Side chains at the interface of a minibinder and an archaeal phosphatase

The target is an archaeal D,D-heptose 1,7-bisphosphate phosphatase: MNKAFFIDKDGTLVDNSKYPYEIPSDNLLTSDVIEGLFYLKEKGYKLLIISNQSWIAKGRMTYNQVTEIFEKLLKKLNILGIKIDGYYFCPHKSSDNCNCRKPKTGLVMQAVKEHSLNLQESFFVGDMEDDILTGKNSKIKTILVKTGCGKDYFSKISPDYTIKNINEIRKIV

The starting design is a 76-residue minibinder: NKSEEEEKLRKEQRKVRKKLRKLISKFLRSNDENDPEPVEKFQKKHFKLRRTYRKLLKRLKKVSRNNKTVQEYSYY

In silico complex, binder last:
């Protein structure tokens, strides 16, 4: 069975500082993201992106437009020598009561099936309460990054670990 | 002096890391990902700098291991 990092996109991998006023993008936060991802691949982790993309349900983007953003991001990372093993996103808004929107576990369960994952050897990293809850609901160790919304994290739900950014993942694994 | 050699290697490694971060940031700000010539040029330079960085890391590990070995022997 394989070990994985489940990784949030906006605020963890990519800059969301101008959201919601600008279209979601593939602009990585810093070179620290790249160094952190290289480290995780060297350690033998599958890298799997888990993201909520509610602009689809709100009619502000199409499913295909969001897919194109993810594919552009993966192409840039691949040119750098980093293979993302998969990406999963929920196209719904919170009122749709779907099974895939974080903190629900539908996307994680899909990834487990597709990649034969051992969740006990895996981690979930993100910048928001929904990321920490998704990890806990899936029984995965949780990591809060202090980028994006994580700078102002206020919740009764405690992550297992807190780090400044993805590059500090080497302190955990 | 092993401590002095280690510090020199770490200084060299930090310099190479700074070059890598600069090169990567420039590529990420570009829209070159669909243009074969810029991509090939970036990848050649990126690979060369990463190889240099890894060589420095191996030398650092060797220097650190040898210092630890000498220290362990000294506790006789």
């Amino acid at each position: 069975m394989n070990k994985a990092f489940f990784i949030d996109k906006d605020g963890t991998l990519v800059d969301n500082s101008k959201y919601p006023y600008e279209i979601p993008s593939d602009n990585l936060l810093t070179s620290d993201v790249i160094e952190g991802l290289f480290y995780l691949k060297e350690k033998g982790y599958k890298l799997l992106i888990i993201s909520n993309q509610s602009w689809i349900a709100k009619g502000r983007m199409t499913y295909n437009q969001v897919t194109e953003i993810f594919e552009k991001l993966l192409k840039k990372l691949n040119i750098l020598g980093i293979k993302i093993d998969g990406y999963y996103f929920c196209p719904h808004k919170s009122s749709d009561n779907c099974n895939c929107r974080k903190p629900k576990t539908g996307l994680v369960m899909q990834a487990v099936k597709e990649h034969s994952l051992n969740l006990q050897e895996s981690f979930f990293v993100g910048d928001m309460e929904d990321d920490i809850l998704t990890g806990k609901n899936s029984k995965i160790k949780t990591i809060l990054v202090k980028t994006g919304c994580g700078k102002d994290y206020f919740s009764k739900i405690s992550p297992d670990y807190t780090i400044k950014n993805i590059n500090e993942i080497r302190k955990i694994v | 002096n092993k401590s002095e050699e280690e510090e020199k290697l770490r200084k060299e490694q930090r310099k190479v890391r700074k070059k890598l971060r600069k090169l990567i940031s420039k590529f990420l700000r570009s829209n070159d990902e669909n243009d074969p010539e810029p991509v090939e040029k970036f990848q050649k330079k990126h690979f060369k700098l990463r190889r240099t960085y890894r060589k420095l890391l191996k030398r650092l590990k060797k220097v650190s291991r040898n210092n630890k070995t000498v220290q362990e022997y000294s506790y006789y």

The site is mostly helical. The target offers a hydrophobic patch at Ile34, Phe38, Ile79 and Leu80, with polar Ser31, acidic Asp32, Glu35 and Glu42, and basic Lys72, Lys75, Lys76 and Arg170 around it. All structures and effects described here come from computation rather than experiment.

Bearing the R50N substitution in helix 2, the binder is predicted to bind much less strongly. Its Arg50 lies against the target's Phe38, whereas the mutant cannot be placed reliably on the target. Asparagine may be too short to cover that ring, and the starting design stays.

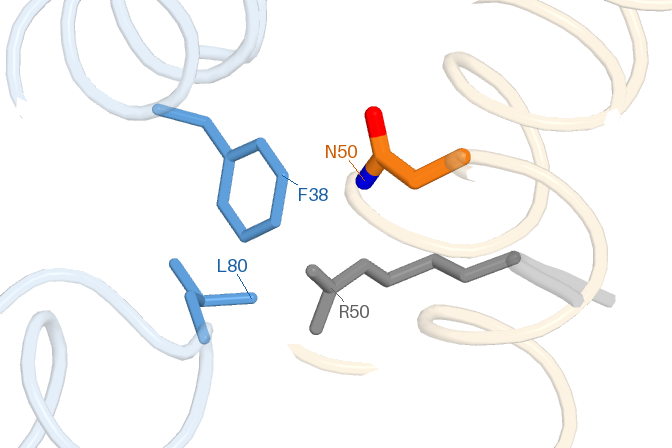
R50N near the target's Phe38 and Leu80, with the old side chain gray, the new one orange and target residues blue. Each close-up shows one of several predicted models, with close polar atoms joined by dashes; the discussion ignores those that don't recur across predictions.

With S25D applied in helix 1, predicted binding is enhanced. The serine hydrogen-bonds to the target's Ser31, and aspartate keeps that bond while also reaching its backbone. A carboxylate accepts hydrogen bonds well from both hydroxyls and amides, which probably explains the gain. This becomes the best design so far.

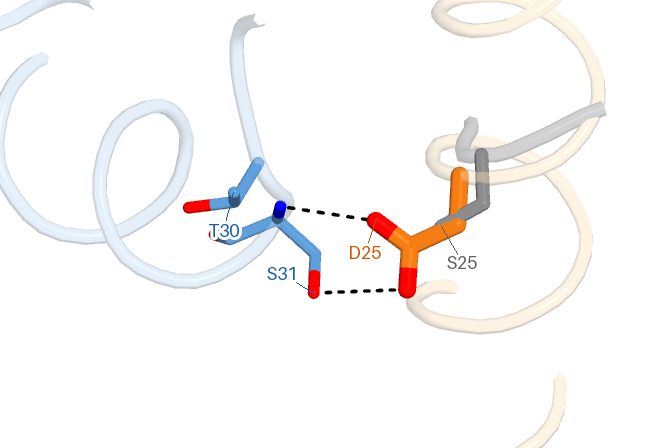
S25D beside the target's Thr30 and Ser31.

The S74N change, in the binder's C-terminal loop, is computed to be about neutral. Serine only grazes the target's Tyr39, Glu42 and Arg170. The asparagine mutant forms hydrogen bonds with Glu42 and, through backbone, with Arg170, but these may merely replace bonds to water. It is not adopted.

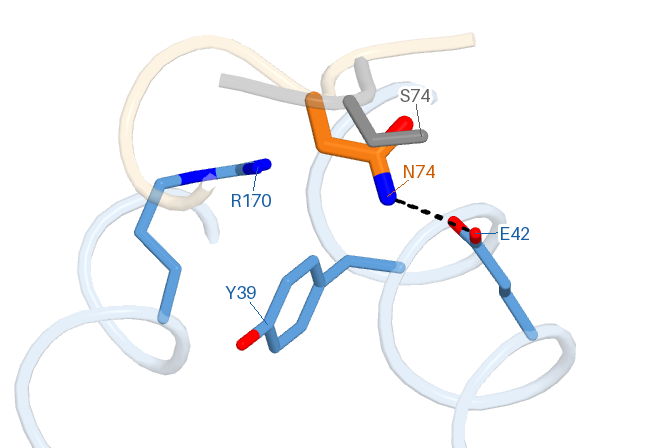
S74N with the target's Tyr39, Glu42 and Arg170.

Carrying Y75Q in the same loop, the binder is expected to bind much less strongly. Glutamine rests against the target's Glu35 and Arg170 just as tyrosine does. Elsewhere, the binder's Arg21 and Phe27 lose some packing, but the contacts do not explain so large a drop. Tyrosine stays.

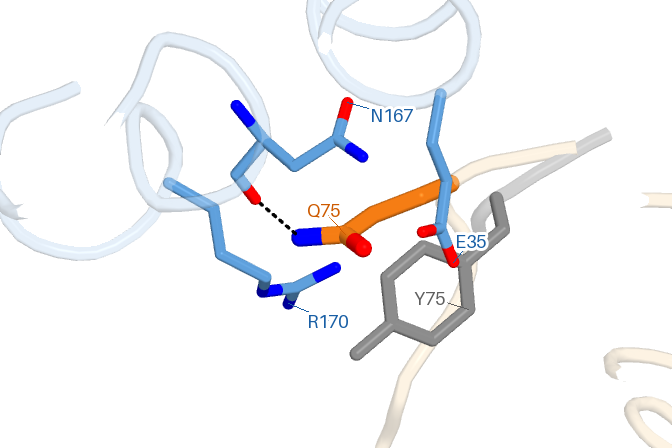
Y75Q with the target's Glu35, Asn167 and Arg170.

With E72R applied in helix 3, modelled binding is reduced. A backbone hydrogen bond to the target's Arg170 gives way to simple packing. Putting a positive charge where a negative one faced that arginine is a plausible cause, and the mutation is dropped.

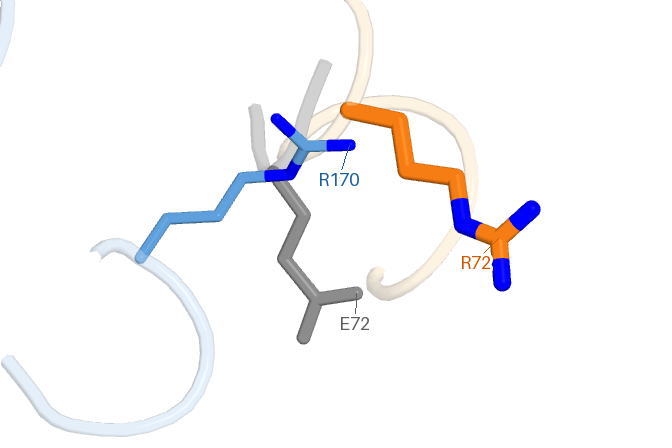
E72R near the target's Arg170, with the old binder laid onto the new pose.

Together, H46F and S74N are predicted to help binding. In helix 2, phenylalanine takes over histidine's place against the target's Phe38 and Leu80, while the binder's Asn74 again makes a backbone hydrogen bond with Arg170. Since S74N alone was neutral, the gain probably owes most to a nonpolar ring suiting this greasy patch. Both mutations enter the best design so far.

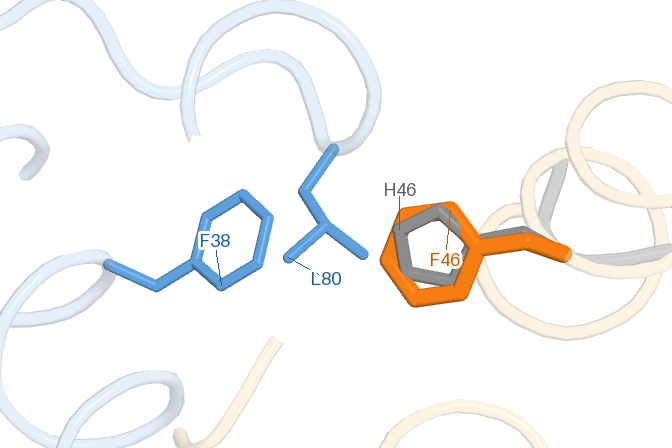
H46F against the target's Phe38 and Leu80.

Bearing I24V and Y76F, the binder has about the same predicted strength. In helix 1, valine preserves isoleucine's contacts with the target's Ser31 and Ile34. In the C-terminal loop, phenylalanine still lies against the target's Glu35 and Phe38 but loses tyrosine's hydrogen bond to Glu35, suggesting that the ring matters more than the hydroxyl. Neither is kept.

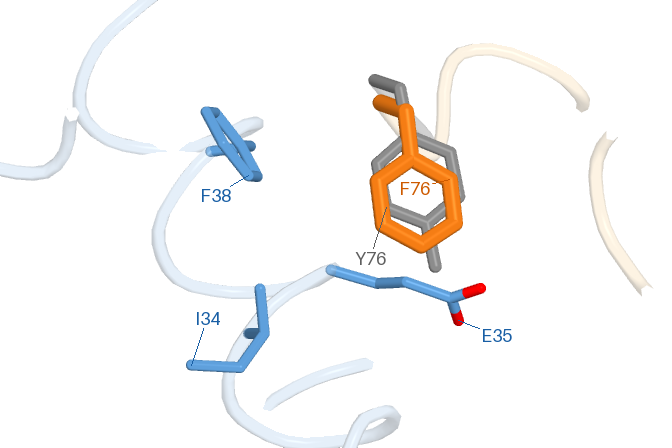
Y76F with the target's Ile34, Glu35 and Phe38.

With L28V applied in helix 1, binding is expected to weaken. Valine retains the packing with the target's Leu29 and Thr30 and the backbone hydrogen bond with Lys76. However, the binder's Arg21 lets go of the target's Ser31 and Asp32, so the shorter, β-branched side chain may seat the helix differently. Leucine stays.

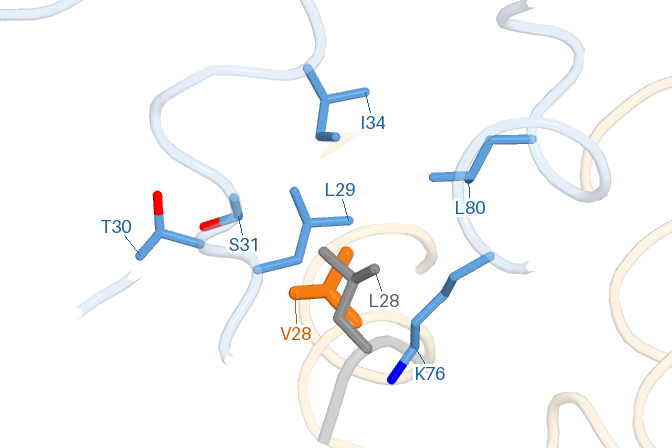
L28V among the target's Leu29, Thr30, Ser31, Ile34, Lys76 and Leu80.

The I24V change alone is essentially neutral for predicted binding. Both side chains touch the target's Ser31 and Ile34, so isoleucine's extra carbon seems to add little. The best design so far is unchanged.

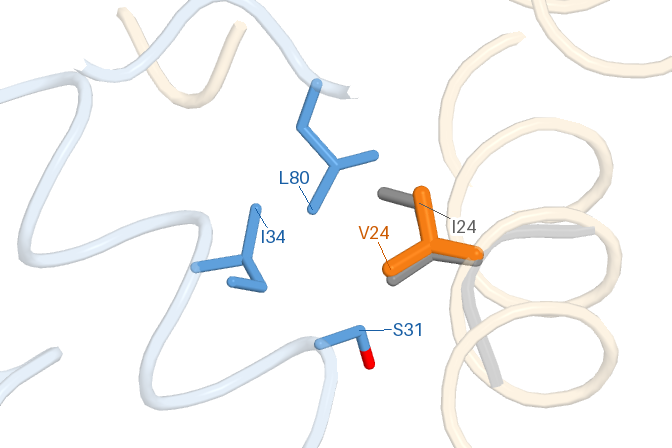
I24V with the target's Ser31, Ile34 and Leu80.

Bearing R21D, F27H and L28F in helix 1 and F46D in helix 2, the binder is computed to bind far less strongly. No dependable pose emerges. An acid replaces the arginine that pairs with the target's Asp32 and Glu35, and another faces its hydrophobic Phe38 and Leu80. Histidine brings polarity toward the target's Ile79, and phenylalanine adds bulk by Leu29 and Thr30. Any of these could contribute, and all are discarded.

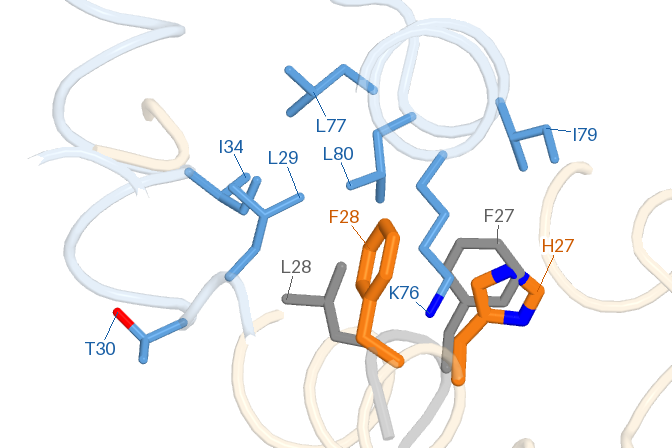
L28F and F27H near the target's Leu29, Thr30, Lys76 and Ile79, with the mutant laid onto the earlier pose.

With R17E, E33L, F42Y and Y76R applied, predicted binding is greatly reduced. The binder's Glu17, in helix 1, and Arg76 make no lasting contact, giving up a salt bridge to the target's Glu35 and a ring against its Phe38. Leu33, in the loop after helix 1, cannot form glutamate's salt bridge with the target's Lys72. Tyr42, in helix 2, keeps the target's Leu80 but loses Ile79. These losses cannot be weighed separately, and the set is rejected.

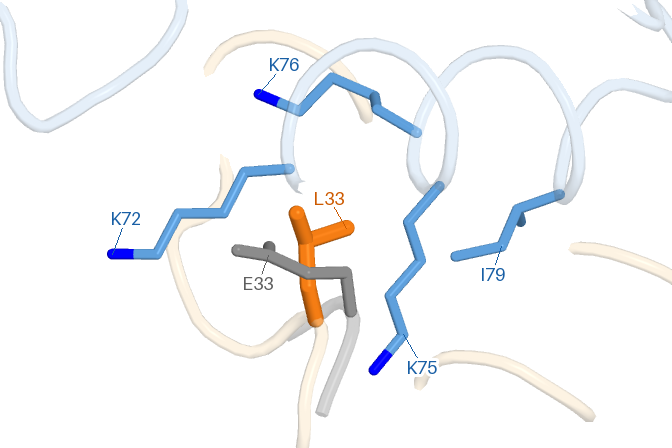
E33L with the target's Lys72, Lys75, Lys76 and Ile79.

The combination of F27V and R50Y is expected to hurt binding badly. Valine still touches the target's Lys76 and Ile79 and adds Leu80, while tyrosine covers Phe38 and hydrogen-bonds to Glu42. Yet the binder shifts, and its Arg21 and Asp25 give up hydrogen bonds to the target's Ser31. New local contacts apparently fail to repay that disturbance, and neither mutation is kept.

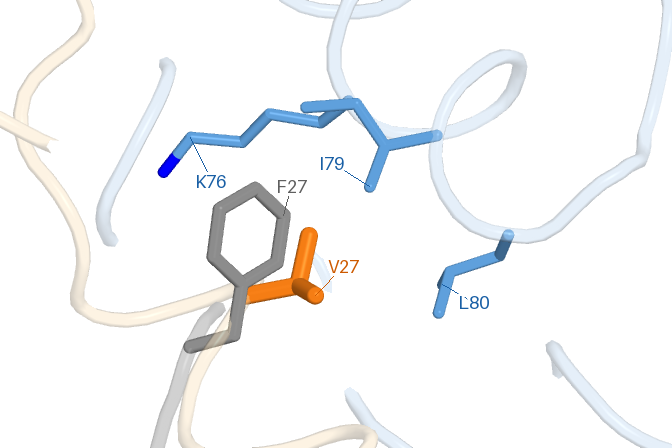
F27V with the target's Lys76, Ile79 and Leu80.

Carrying I24V and E72D, the binder is modelled to bind with roughly unchanged strength. Valine again meets the target's Ser31 and Ile34. The binder's Glu72 only brushes Arg170 in this design, so shortening it out of contact while keeping its charge seems to cost little. The pair is set aside.

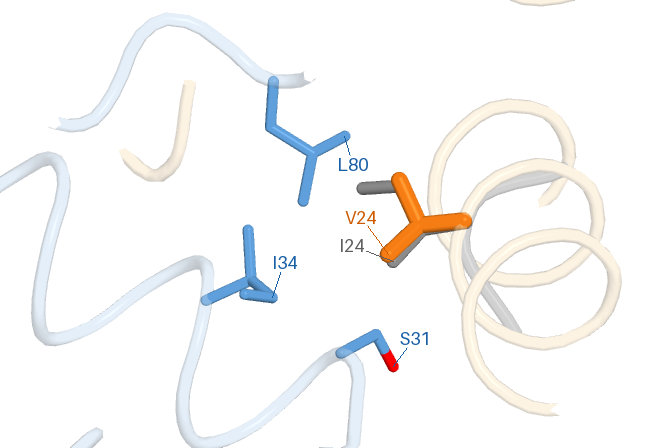
I24V with the target's Ser31, Ile34 and Leu80.

With S3T applied near the start of helix 1, predicted binding is maintained. Neither serine nor threonine engages the target, which fits the lack of effect. Serine stays.

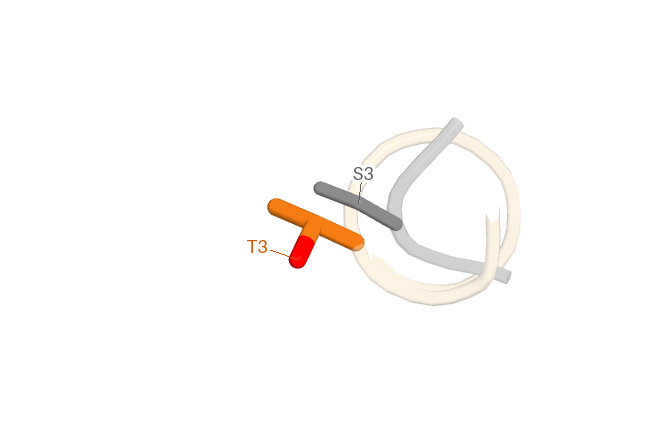
S3T, with no target residue close enough to be drawn.

Together, R21Q, E33Y, F42Y and Y76H are computed to hurt binding severely. The binder's Gln21 still touches the target's Ser31 but lacks the charge for salt bridges with Asp32 and Glu35. Tyr33 lies along the target's lysines without the salt bridge to Lys72. The binder's Tyr42 again loses Ile79, and its His76 leaves Glu35 and Phe38. Lost charge pairing is a likely contributor, though no mutation is isolated, and none is kept.

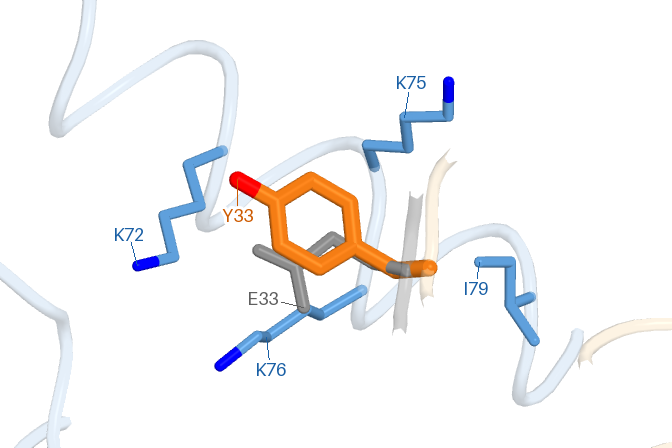
E33Y with the target's Lys72, Lys75, Lys76 and Ile79.

Bearing R17E, E33Q, F46Q and Y75R, the binder is predicted to bind much less strongly. Its pose moves, and its Glu17 and Gln33 lack the former salt bridges to the target's Glu35 and Lys72. Gln46 trades packing on the target's Phe38 and Leu80 for a hydrogen bond to Leu80's backbone, while the binder's Arg75 drifts away from Glu35 and Arg170. Charge pairing and hydrophobic cover both appear to suffer, so the set is dropped.

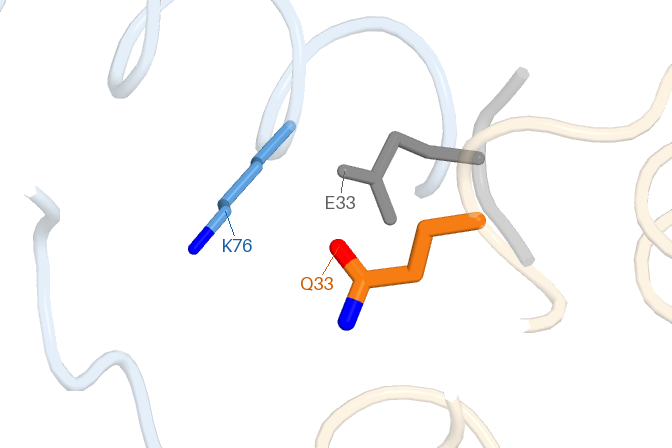
E33Q near the target's Lys76, with the old binder laid onto the new pose.

With Q13M, I24V, Q71R and Y75Q applied, modelled binding is enhanced. Position 13 in helix 1 stays clear of the target, and valine keeps isoleucine's contacts. In helix 3, Gln71 only skims the target's Tyr39, whereas Arg71 lies against Tyr39 and Arg170 and makes backbone-mediated hydrogen bonds with the latter. The binder's Gln75 stays on Glu35 and now hydrogen-bonds to the target's Asn167 and Arg170. Y75Q alone fared badly in an earlier design, so its effect seems to depend on context, perhaps on Arg71, although no mutant tests this. All four are carried forward.

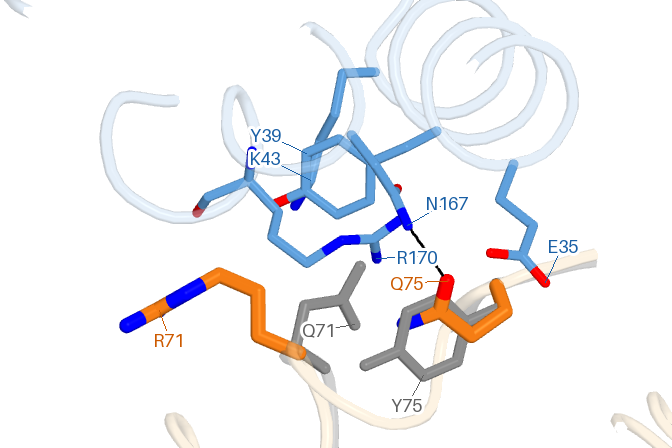
Y75Q and Q71R with the target's Glu35, Tyr39, Asn167 and Arg170.

This mutant is the best overall, and is predicted to bind far better than the starting design. It carries Q13M, I24V, S25D, H46F, Q71R, S74N and Y75Q: NKSEEEEKLRKEMRKVRKKLRKLVDKFLRSNDENDPEPVEKFQKKFFKLRRTYRKLLKRLKKVSRNNKTVREYNQY

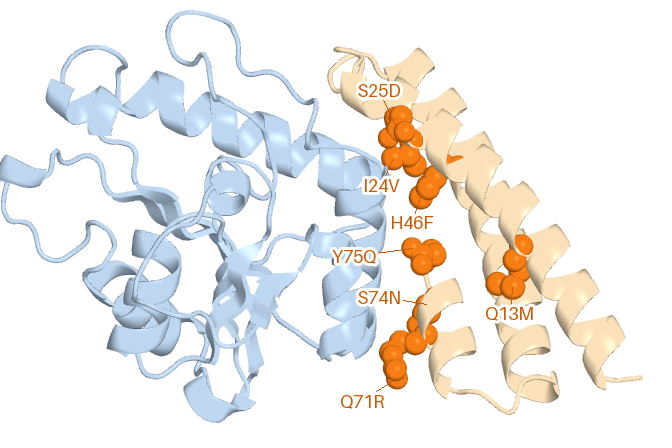
The final complex, with the target pale blue, the binder pale orange and side chains that differ from the start as orange spheres.

The predictions favor hydrophobic cover over the target's Phe38, Ile79 and Leu80, supplied by the binder's Phe27, Phe42 and Phe46, with Arg50 and an aromatic ring at 76 also against Phe38. Binder position 28 prefers leucine to valine, while 24 accepts valine or isoleucine. Around this core, the favored design places Arg17 and Arg21 by the target's Asp32 and Glu35, Asp25 at its Ser31, and Glu33 at its Lys72. The binder's Arg71, Asn74 and Gln75 meet the target's Arg170 and are best treated as a group.

The predictions disfavor asparagine at binder position 50, arginine at 72, and glutamine at 75 introduced alone. They also argue against removing the salt bridges or putting polar side chains on the hydrophobic patch, although that evidence comes from mutants with several changes at once.